Designing a minibinder against a Flavobacteriales RNA 2',3'-cyclic phosphodiesterase

This site on the Flavobacteriales RNA 2',3'-cyclic phosphodiesterase mixes nonpolar side chains with charged and polar groups. A binder must cover the former without stranding the latter away from water or a hydrogen-bonding partner. Every structure here, and every gain or loss in binding, is computed rather than measured.

Target sequence: MSLYFIAVVPHKGLRQKARVFSKDFAERFNSVKSFENFPHITIIKPFHFDENQEKILVESFSLMNLKCTPFEVFLKNFGCFPNKEKPVIFIKPVNSTELQHLYDEVQPLMKFHSYAKIHPHLTVAYKDLSPENFQKAWQEYQTKTFEDSFMVDKICLFKHENKKWNLLKIKYLG

Starting binder, 68 residues: MYRLTRLDVGALLAAFTPDEINRKFKRSKITEDENGDVVVETGDKEVAEKTRRAADRQFGPAARRERQ

The predicted pose of the binder on its target:
């Protein structure tokens, strides 16, 4: 069994801007996992699949007949998931309708999880953000400003290997 | 024996859950044809029929036949 997920990945310029924040969490709030990863918005949460059958996964991903065309995502300021043990801080997508529509098309064709309304987010700290450091950071990030946008013109399939998420396949919209 | 070609293979994860795929194709051959397209073989008629219906829903029956 190997681990995979499907996500939208912003262009390099926006990724560099987002990494400023994940670097800040690594340096000041002892939360490094987001900085060790890359900026993304998840469409299909991590799922297990037999790597001996990976060709089925890749072919199914590549051939999805999606009606979605490229669309713009607008990001504004920060949000959180204040989970008691593993809180999350993220950059907020303010328009989620197109991301939900993209999920609504992909999920029935890639039935790894039960259907659920998605809560799109571009994570800057998670997993190793302690509740104490979450409280300290959120005091600042709750009012911190950030605005940008990017075009979603593709989705990406990732495979977890050697403690890293490696790009396995790109599918372009439109 | 039933042969699932490119568009049928592309519909497997719409037709079946990942656990079902792992069980149903544990002994199946996953190969490539002369054009490099993925081919999956199964002895299970219901698997083949369900997959082909899913491919027809996703791609349309005409597209599936024209792919031949």
């Amino acid at each position: 069994m190997s681990l995979y997920f499907i996500a939208v990945v912003p262009h390099k310029g926006l990724r560099q801007k987002a990494r400023v924040f994940s670097k800040d969490f690594a340096e000041r709030f002892n939360s490094v996992k987001s900085f060790e990863n890359f900026p993304h918005i998840t469409i299909i949460k991590p799922f297990h699949f037999d790597e001996n059958q990976e060709k089925i996964l890749v072919e199914s991903f590549s051939l999805m007949n999606l009606k979605c065309t490229p669309f713009e995502v607008f990001l504004k300021n920060f949000g959180c998931f204040p989970n008691k043990e593993k809180p999350v801080i993220f950059i907020k997508p303010v328009n989620s309708t197109e991301l939900q529509h993209l999920y609504d098309e992909v999920q029935p064709l890639m039935k790894f999880h039960s259907y659920a309304k998605i809560h799109p987010h571009l994570t800057v700290a998670y997993k190793d953000l302690s509740p104490e450091n979450f409280q300290k950071a959120w005091q600042e990030y709750q009012t911190k400003t950030f605005e940008d946008s990017f075009m979603v013109d593709k989705i990406c399939l990732f495979k977890h290997e050697n403690k890293k998420w490696n790009l396995l396949k790109i599918k372009y919209l439109g | 024996m039933y042969r699932l070609t490119r568009l049928d293979v592309g519909a497997l994860l719409a037709a079946f859950t990942p656990d079902e795929i792992n069980r149903k194709f544990k002994r199946s051959k996953i190969t490539e044809d002369e054009n490099g397209d993925v081919v999956v073989e199964t002895g299970d008629k219901e698997v083949a029929e369900k997959t082909r219906r899913a491919a027809d829903r996703q791609f349309g029956p005409a597209a599936r036949r024209e792919r031949q």

In the starting model, the binder's first helix lies against target I56, E59, S60 and L63, with binder L13 reaching toward target F49 and F112. The binder's strands meet target K55 and I56, and its third helix meets target L63 and N65. Each candidate adds binder mutations to the reference, the best design so far, which is initially the starting binder.

1. Classify the effect of L12→A with T17→S on binding as increased, decreased or unchanged. Prediction: increased. Binder L12, in the first helix, packs against target I56, whereas alanine only grazes target I56 and S60. Binder V9 and F25 now pack against that isoleucine, suggesting that the smaller side chain lets its neighbors settle closer. Loop position 17 brushes target K111 as either threonine or serine. Neither mutation can be credited alone, and both enter the reference.

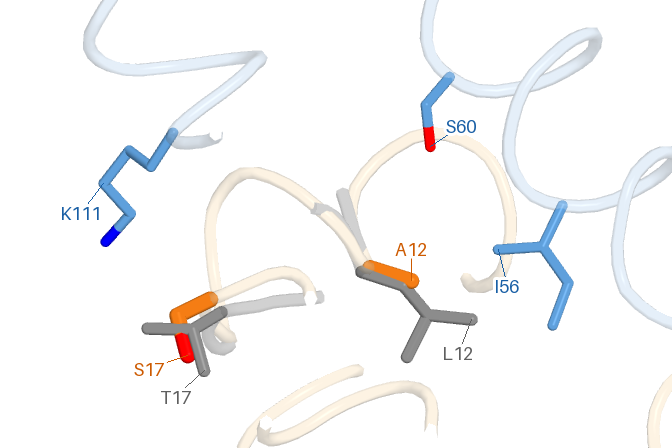
L12→A and T17→S near target I56, S60 and K111, with old side chains gray, new ones orange and target residues blue. Each close-up shows one of several predicted models, with close polar atoms joined by dashes; the discussion ignores those that don't recur across predictions.

2. Do L13→R, S17→A and E32→L together reduce affinity for the target? Prediction: yes, sharply. Binder L13 sits among target F49, L57, S60, M110 and F112, a mostly nonpolar pocket where burying arginine's charge is probably costly. Leucine at strand position 32 cannot keep the glutamate's salt bridge to target K55, while S17 has only a marginal contact to lose. The candidate has no reliable binding pose, and the blame cannot be apportioned.

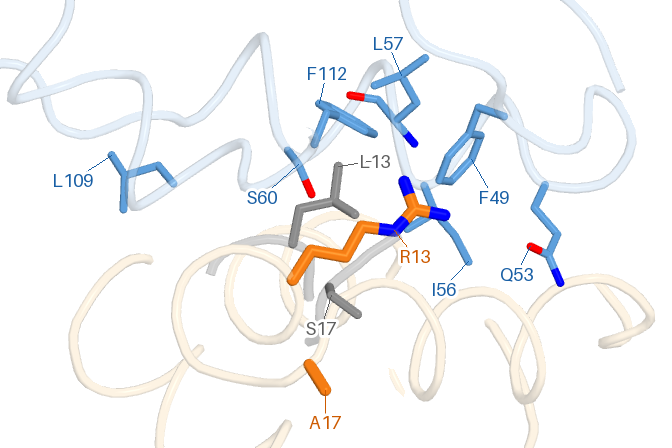
L13→R and S17→A, overlaid on the earlier pose, with target F49, L57, S60 and F112.

3. Does the R6→I candidate outperform the reference at binding? Prediction: no, it falls far short. In the first helix, binder R6 forms a salt bridge with target E59 and lies against target L63. Isoleucine is shorter and uncharged, and no dependable pose emerges. Losing those contacts may matter, as may placing a β-branched residue in a helix.

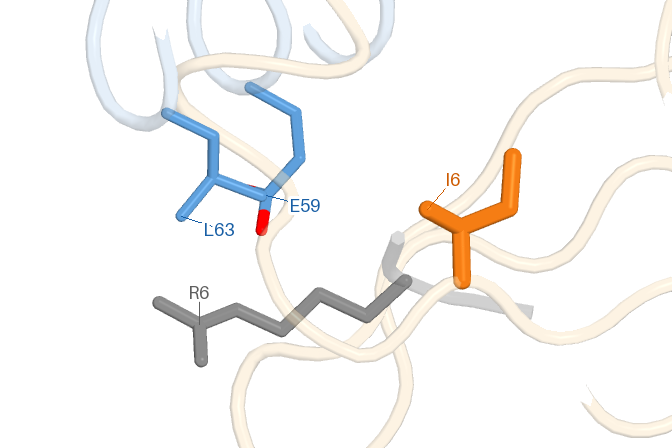
R6→I, overlaid on the earlier pose, with target E59 and L63.

4. How does V9→W with I30→Q change binding? Prediction: a large decrease. Binder V9 fits against target I56 and E59, and its backbone hydrogen-bonds to target S60. Binder I30, on a strand, covers target Q53, K55 and I56. Tryptophan plausibly crowds the helix contact while glutamine weakens the nonpolar cover, and either could explain why the model finds no convincing placement.

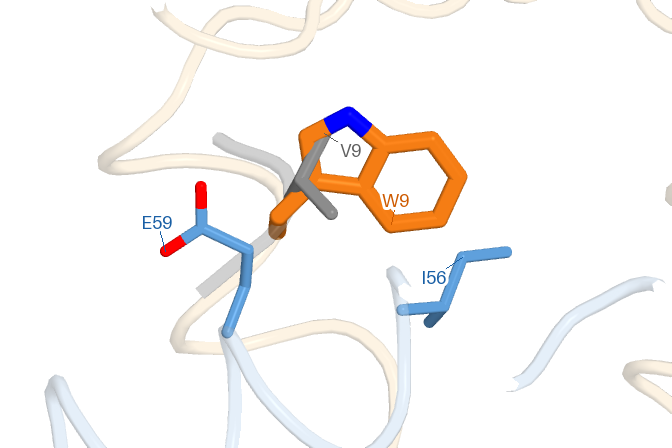
V9→W with target I56 and E59.

5. Does G10→F with E32→I lower affinity? Prediction: yes, greatly. Binder G10 comes close enough to target S60 for a backbone hydrogen bond, which probably leaves little space for a phenyl ring. Isoleucine at position 32 also removes the charge that pairs with target K55. The pose becomes uncertain, and either mutation could be responsible.

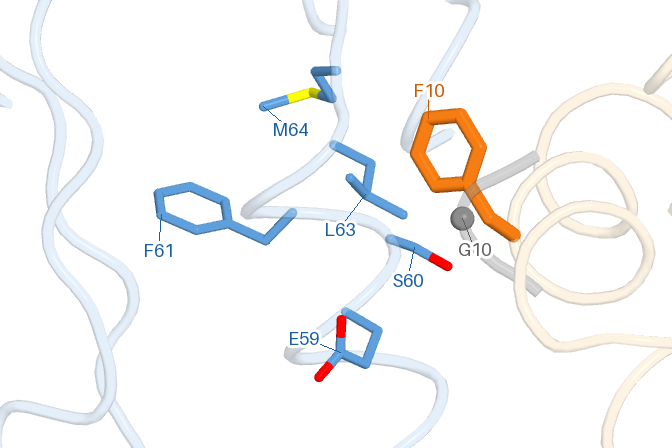
G10→F with target E59, S60, L63 and M64.

6. Does the L13→Y candidate bind better than the reference? Prediction: no, it underperforms. This single mutation replaces the leucine nestled against target F49, L57, M110 and F112, and leaves no trustworthy pose. Tyrosine is largely nonpolar, but its rigid ring and hydroxyl apparently suit the pocket less well than a branched aliphatic chain.

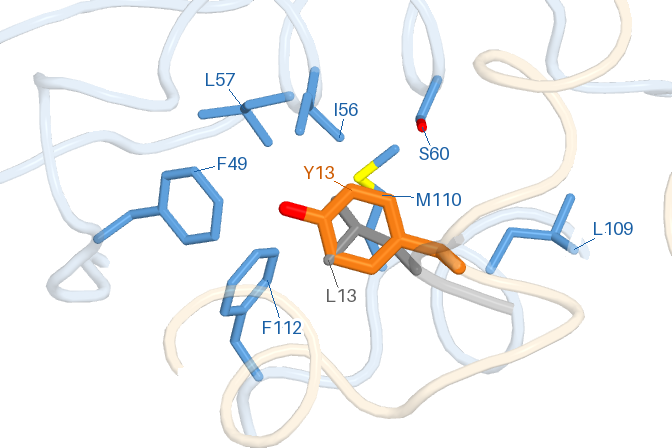
L13→Y with target F49, L57, M110 and F112.

7. Classify the effect of L7→S on binding. Prediction: decreased. Binder L7 makes only glancing contact with target L63, and serine makes no lasting contact at all, although binder N22 gains packing against target M1. These small shifts do not readily explain the loss. Leucine may help support the first helix or the binder's fold.

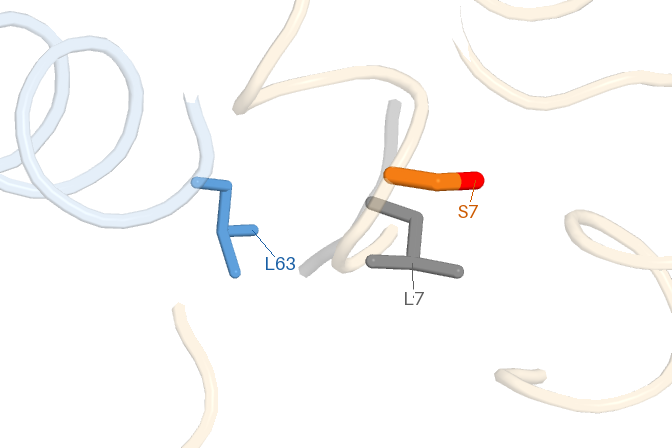
L7→S with target L63.

8. Do A12→V and F59→V reduce affinity? Prediction: yes, substantially. Valine adds a branched side chain at position 12, where alanine just reaches target I56 and S60. In the third helix, it replaces the ring that rests on target L63. No reliable pose results, perhaps from crowding at one position, lost packing at the other, or valine's modest helix propensity at both.

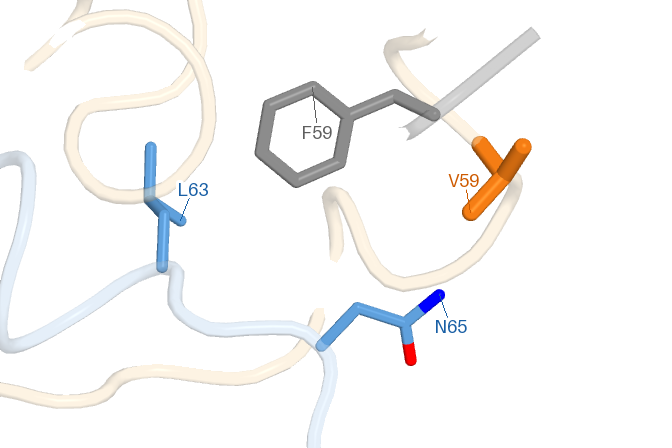
F59→V, overlaid on the earlier pose, with target L63 and N65.

9. Does the G10→L candidate outperform the reference? Prediction: no, it binds far less well. Glycine's backbone hydrogen-bonds to target S60, whereas the leucine candidate cannot be placed with confidence. This time the mutation stands alone. Leucine normally favors helices, so the likely trouble is bulk where the two proteins approach closely, which also fits the phenylalanine in candidate 5.

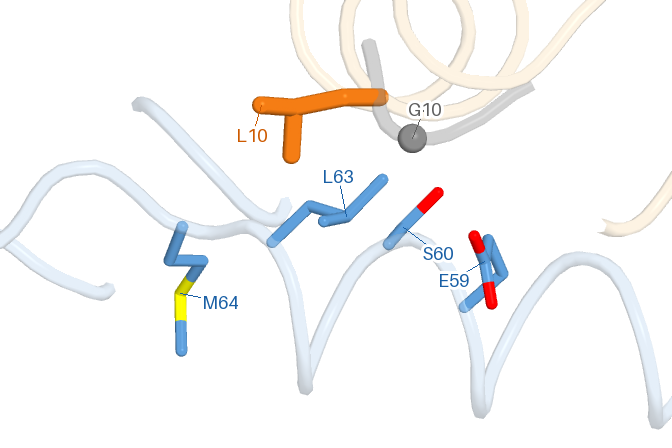
G10→L with target E59, S60, L63 and M64.

10. What is the effect of V9→P, A12→Y and N22→R on binding? Prediction: a steep decrease. Proline may distort the first helix where binder V9 meets target I56, E59 and S60, and tyrosine demands much more room than A12. Binder N22, in the second helix, only skims target M1, D50 and Q53. Arginine might pair with that aspartate, but without a credible pose the individual effects stay unresolved.

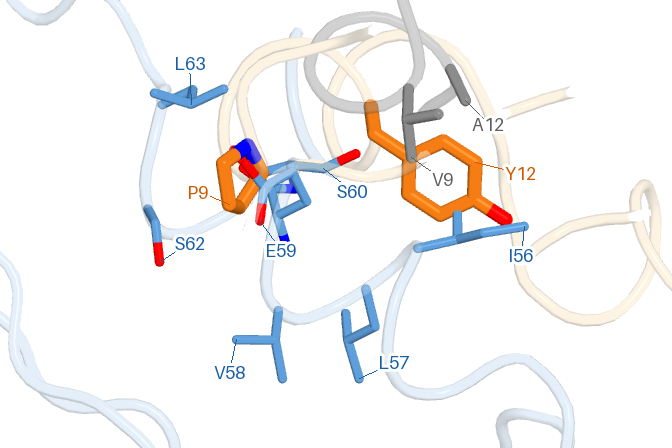
V9→P and A12→Y, overlaid on the earlier pose, with target I56, E59, S60 and L63.

11. Does L13→S with N22→A reduce affinity? Prediction: yes, by a wide margin. Small, polar serine would leave the pocket around target F49, L57, M110 and F112 underfilled. Alanine at position 22 gives up only faint contacts, so L13→S is the likelier cause, though it is not isolated. The model settles on no clear pose.

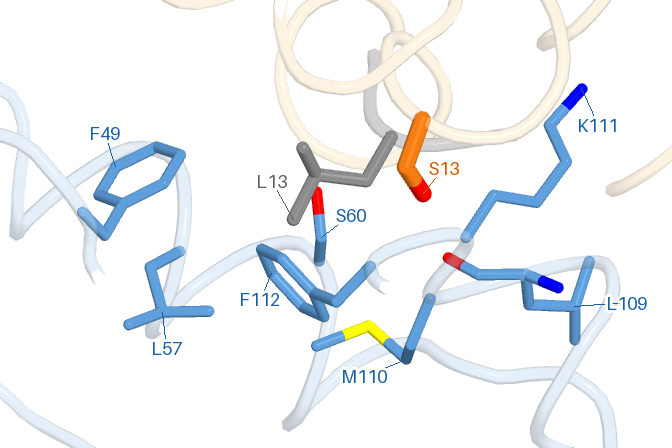
L13→S, overlaid on the earlier pose, with target F49, L57, M110 and F112.

12. Does the candidate with G10→Q, A14→W and F59→I outperform the reference? Prediction: no, it does far worse. Glutamine puts a side chain into the close approach to target S60. Tryptophan replaces a first-helix alanine that packs against target L109 and hydrogen-bonds through its backbone to target K111. Isoleucine removes the ring lying on target L63. The pose is unreliable, and although crowding at position 10 would fit candidate 9, all three mutations may contribute.

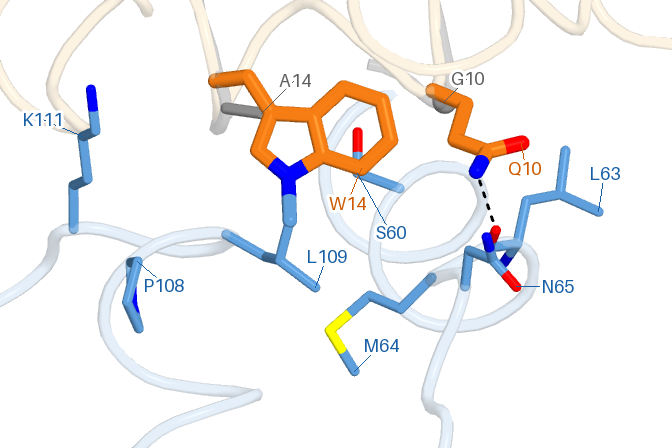
G10→Q and A14→W with target S60, L63, L109 and K111.

13. Classify the effect of F16→H, F59→Y and R65→A on binding. Prediction: greatly increased. Binder Y59 keeps phenylalanine's packing on target L63 and adds a hydrogen bond to that residue's backbone, presumably through its hydroxyl. Binder positions 16, in a loop, and 65, in the fourth helix, have no persistent target contact before or after. Tyrosine offers the most direct explanation, but is not tested alone. Binder R6 loses its contacts with target E59 and L63, so the salt bridge removed in candidate 3 appears dispensable in this setting. All three mutations join the reference.

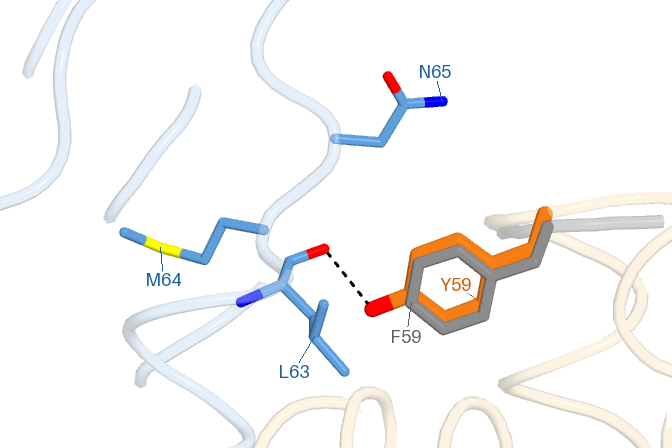
F59→Y with target L63, M64 and N65.

14. Does D37→N reduce affinity? Prediction: no, it raises it. Neither aspartate nor asparagine at this position in the binder's third strand keeps contact with the target, so contacts do not explain the gain. Removing a negative charge might alter longer-range electrostatics or the local fold. The mutation is carried into the reference.

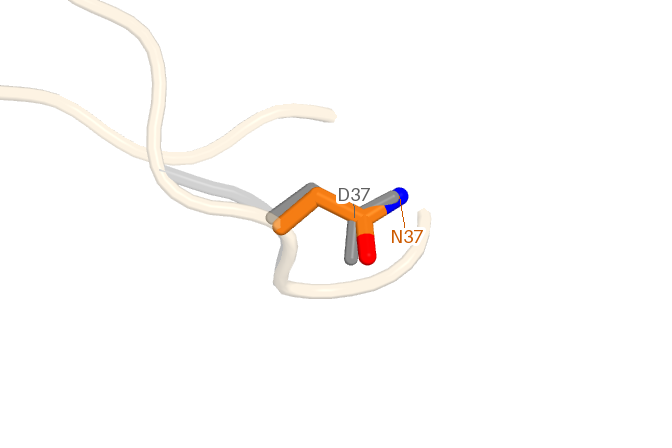
D37→N, with no target residue close enough to be drawn.

15. Does the candidate with L7→F, V9→R and L13→Q outperform the reference? Prediction: no, it trails far behind. All three mutations lie in the first helix. Phenylalanine enlarges a residue that only brushes target L63, arginine replaces the compact valine against target I56 and E59, and glutamine brings a polar amide into the pocket by target F49 and F112. No dependable pose remains. Disrupted nonpolar packing is a plausible cause, but no mutation can be singled out.

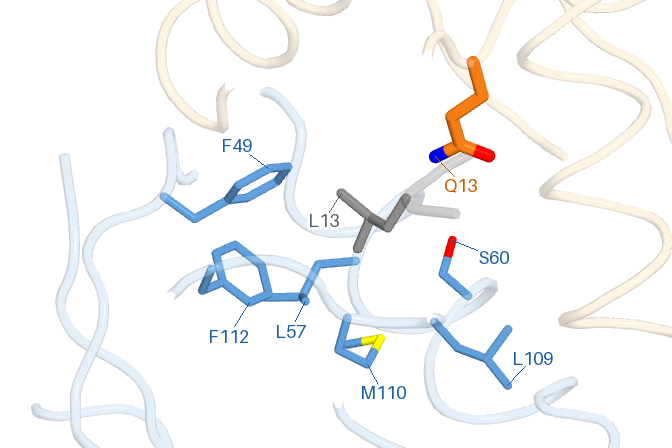
L13→Q, overlaid on the earlier pose, with target F49, L57, M110 and F112.

The best design overall is candidate 14, carrying L12→A, F16→H, T17→S, D37→N, F59→Y and R65→A. It is predicted to bind far better than the starting binder, with a confidently modelled interface.

Final sequence: MYRLTRLDVGAALAAHSPDEINRKFKRSKITEDENGNVVVETGDKEVAEKTRRAADRQYGPAARAERQ

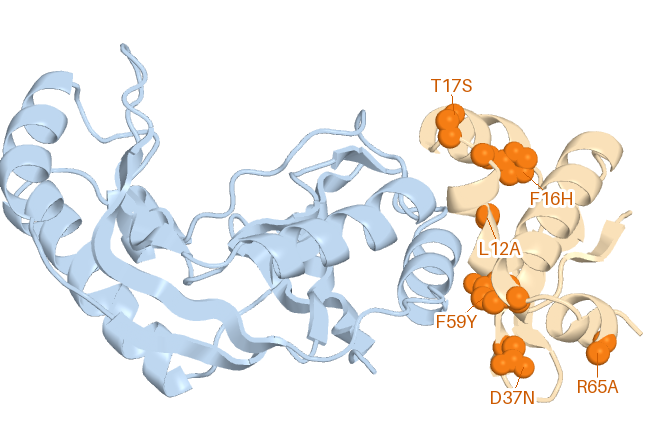
The final complex, with the target pale blue, the binder pale orange and side chains that differ from the start as orange spheres.

For this target, the predictions favor a close-fitting first helix. Binder position 13 suits leucine in the pocket around target F49, L57, M110 and F112, and position 10 suits glycine beside target S60. Retaining L7 is also favored, as is R6 over isoleucine. Compact residues at 9, 12 and 14 appear preferable, though that evidence comes from combined mutations.

Around this helix, the final model uses nonpolar binder residues: V9, F25, I30 and V40 cover target I56, while P18 and I21 meet target F49. In the third helix, binder Q58 hydrogen-bonds with target N65, and position 59 seems best served by tyrosine, which can both pack on target L63 and bond to its backbone. Away from the interface, asparagine is favored over aspartate at 37. The predictions argue against bulk at 10 and tyrosine at 13 and, less directly, against polar or charged residues at 13, large residues or proline at 9, and loss of the ring at 59.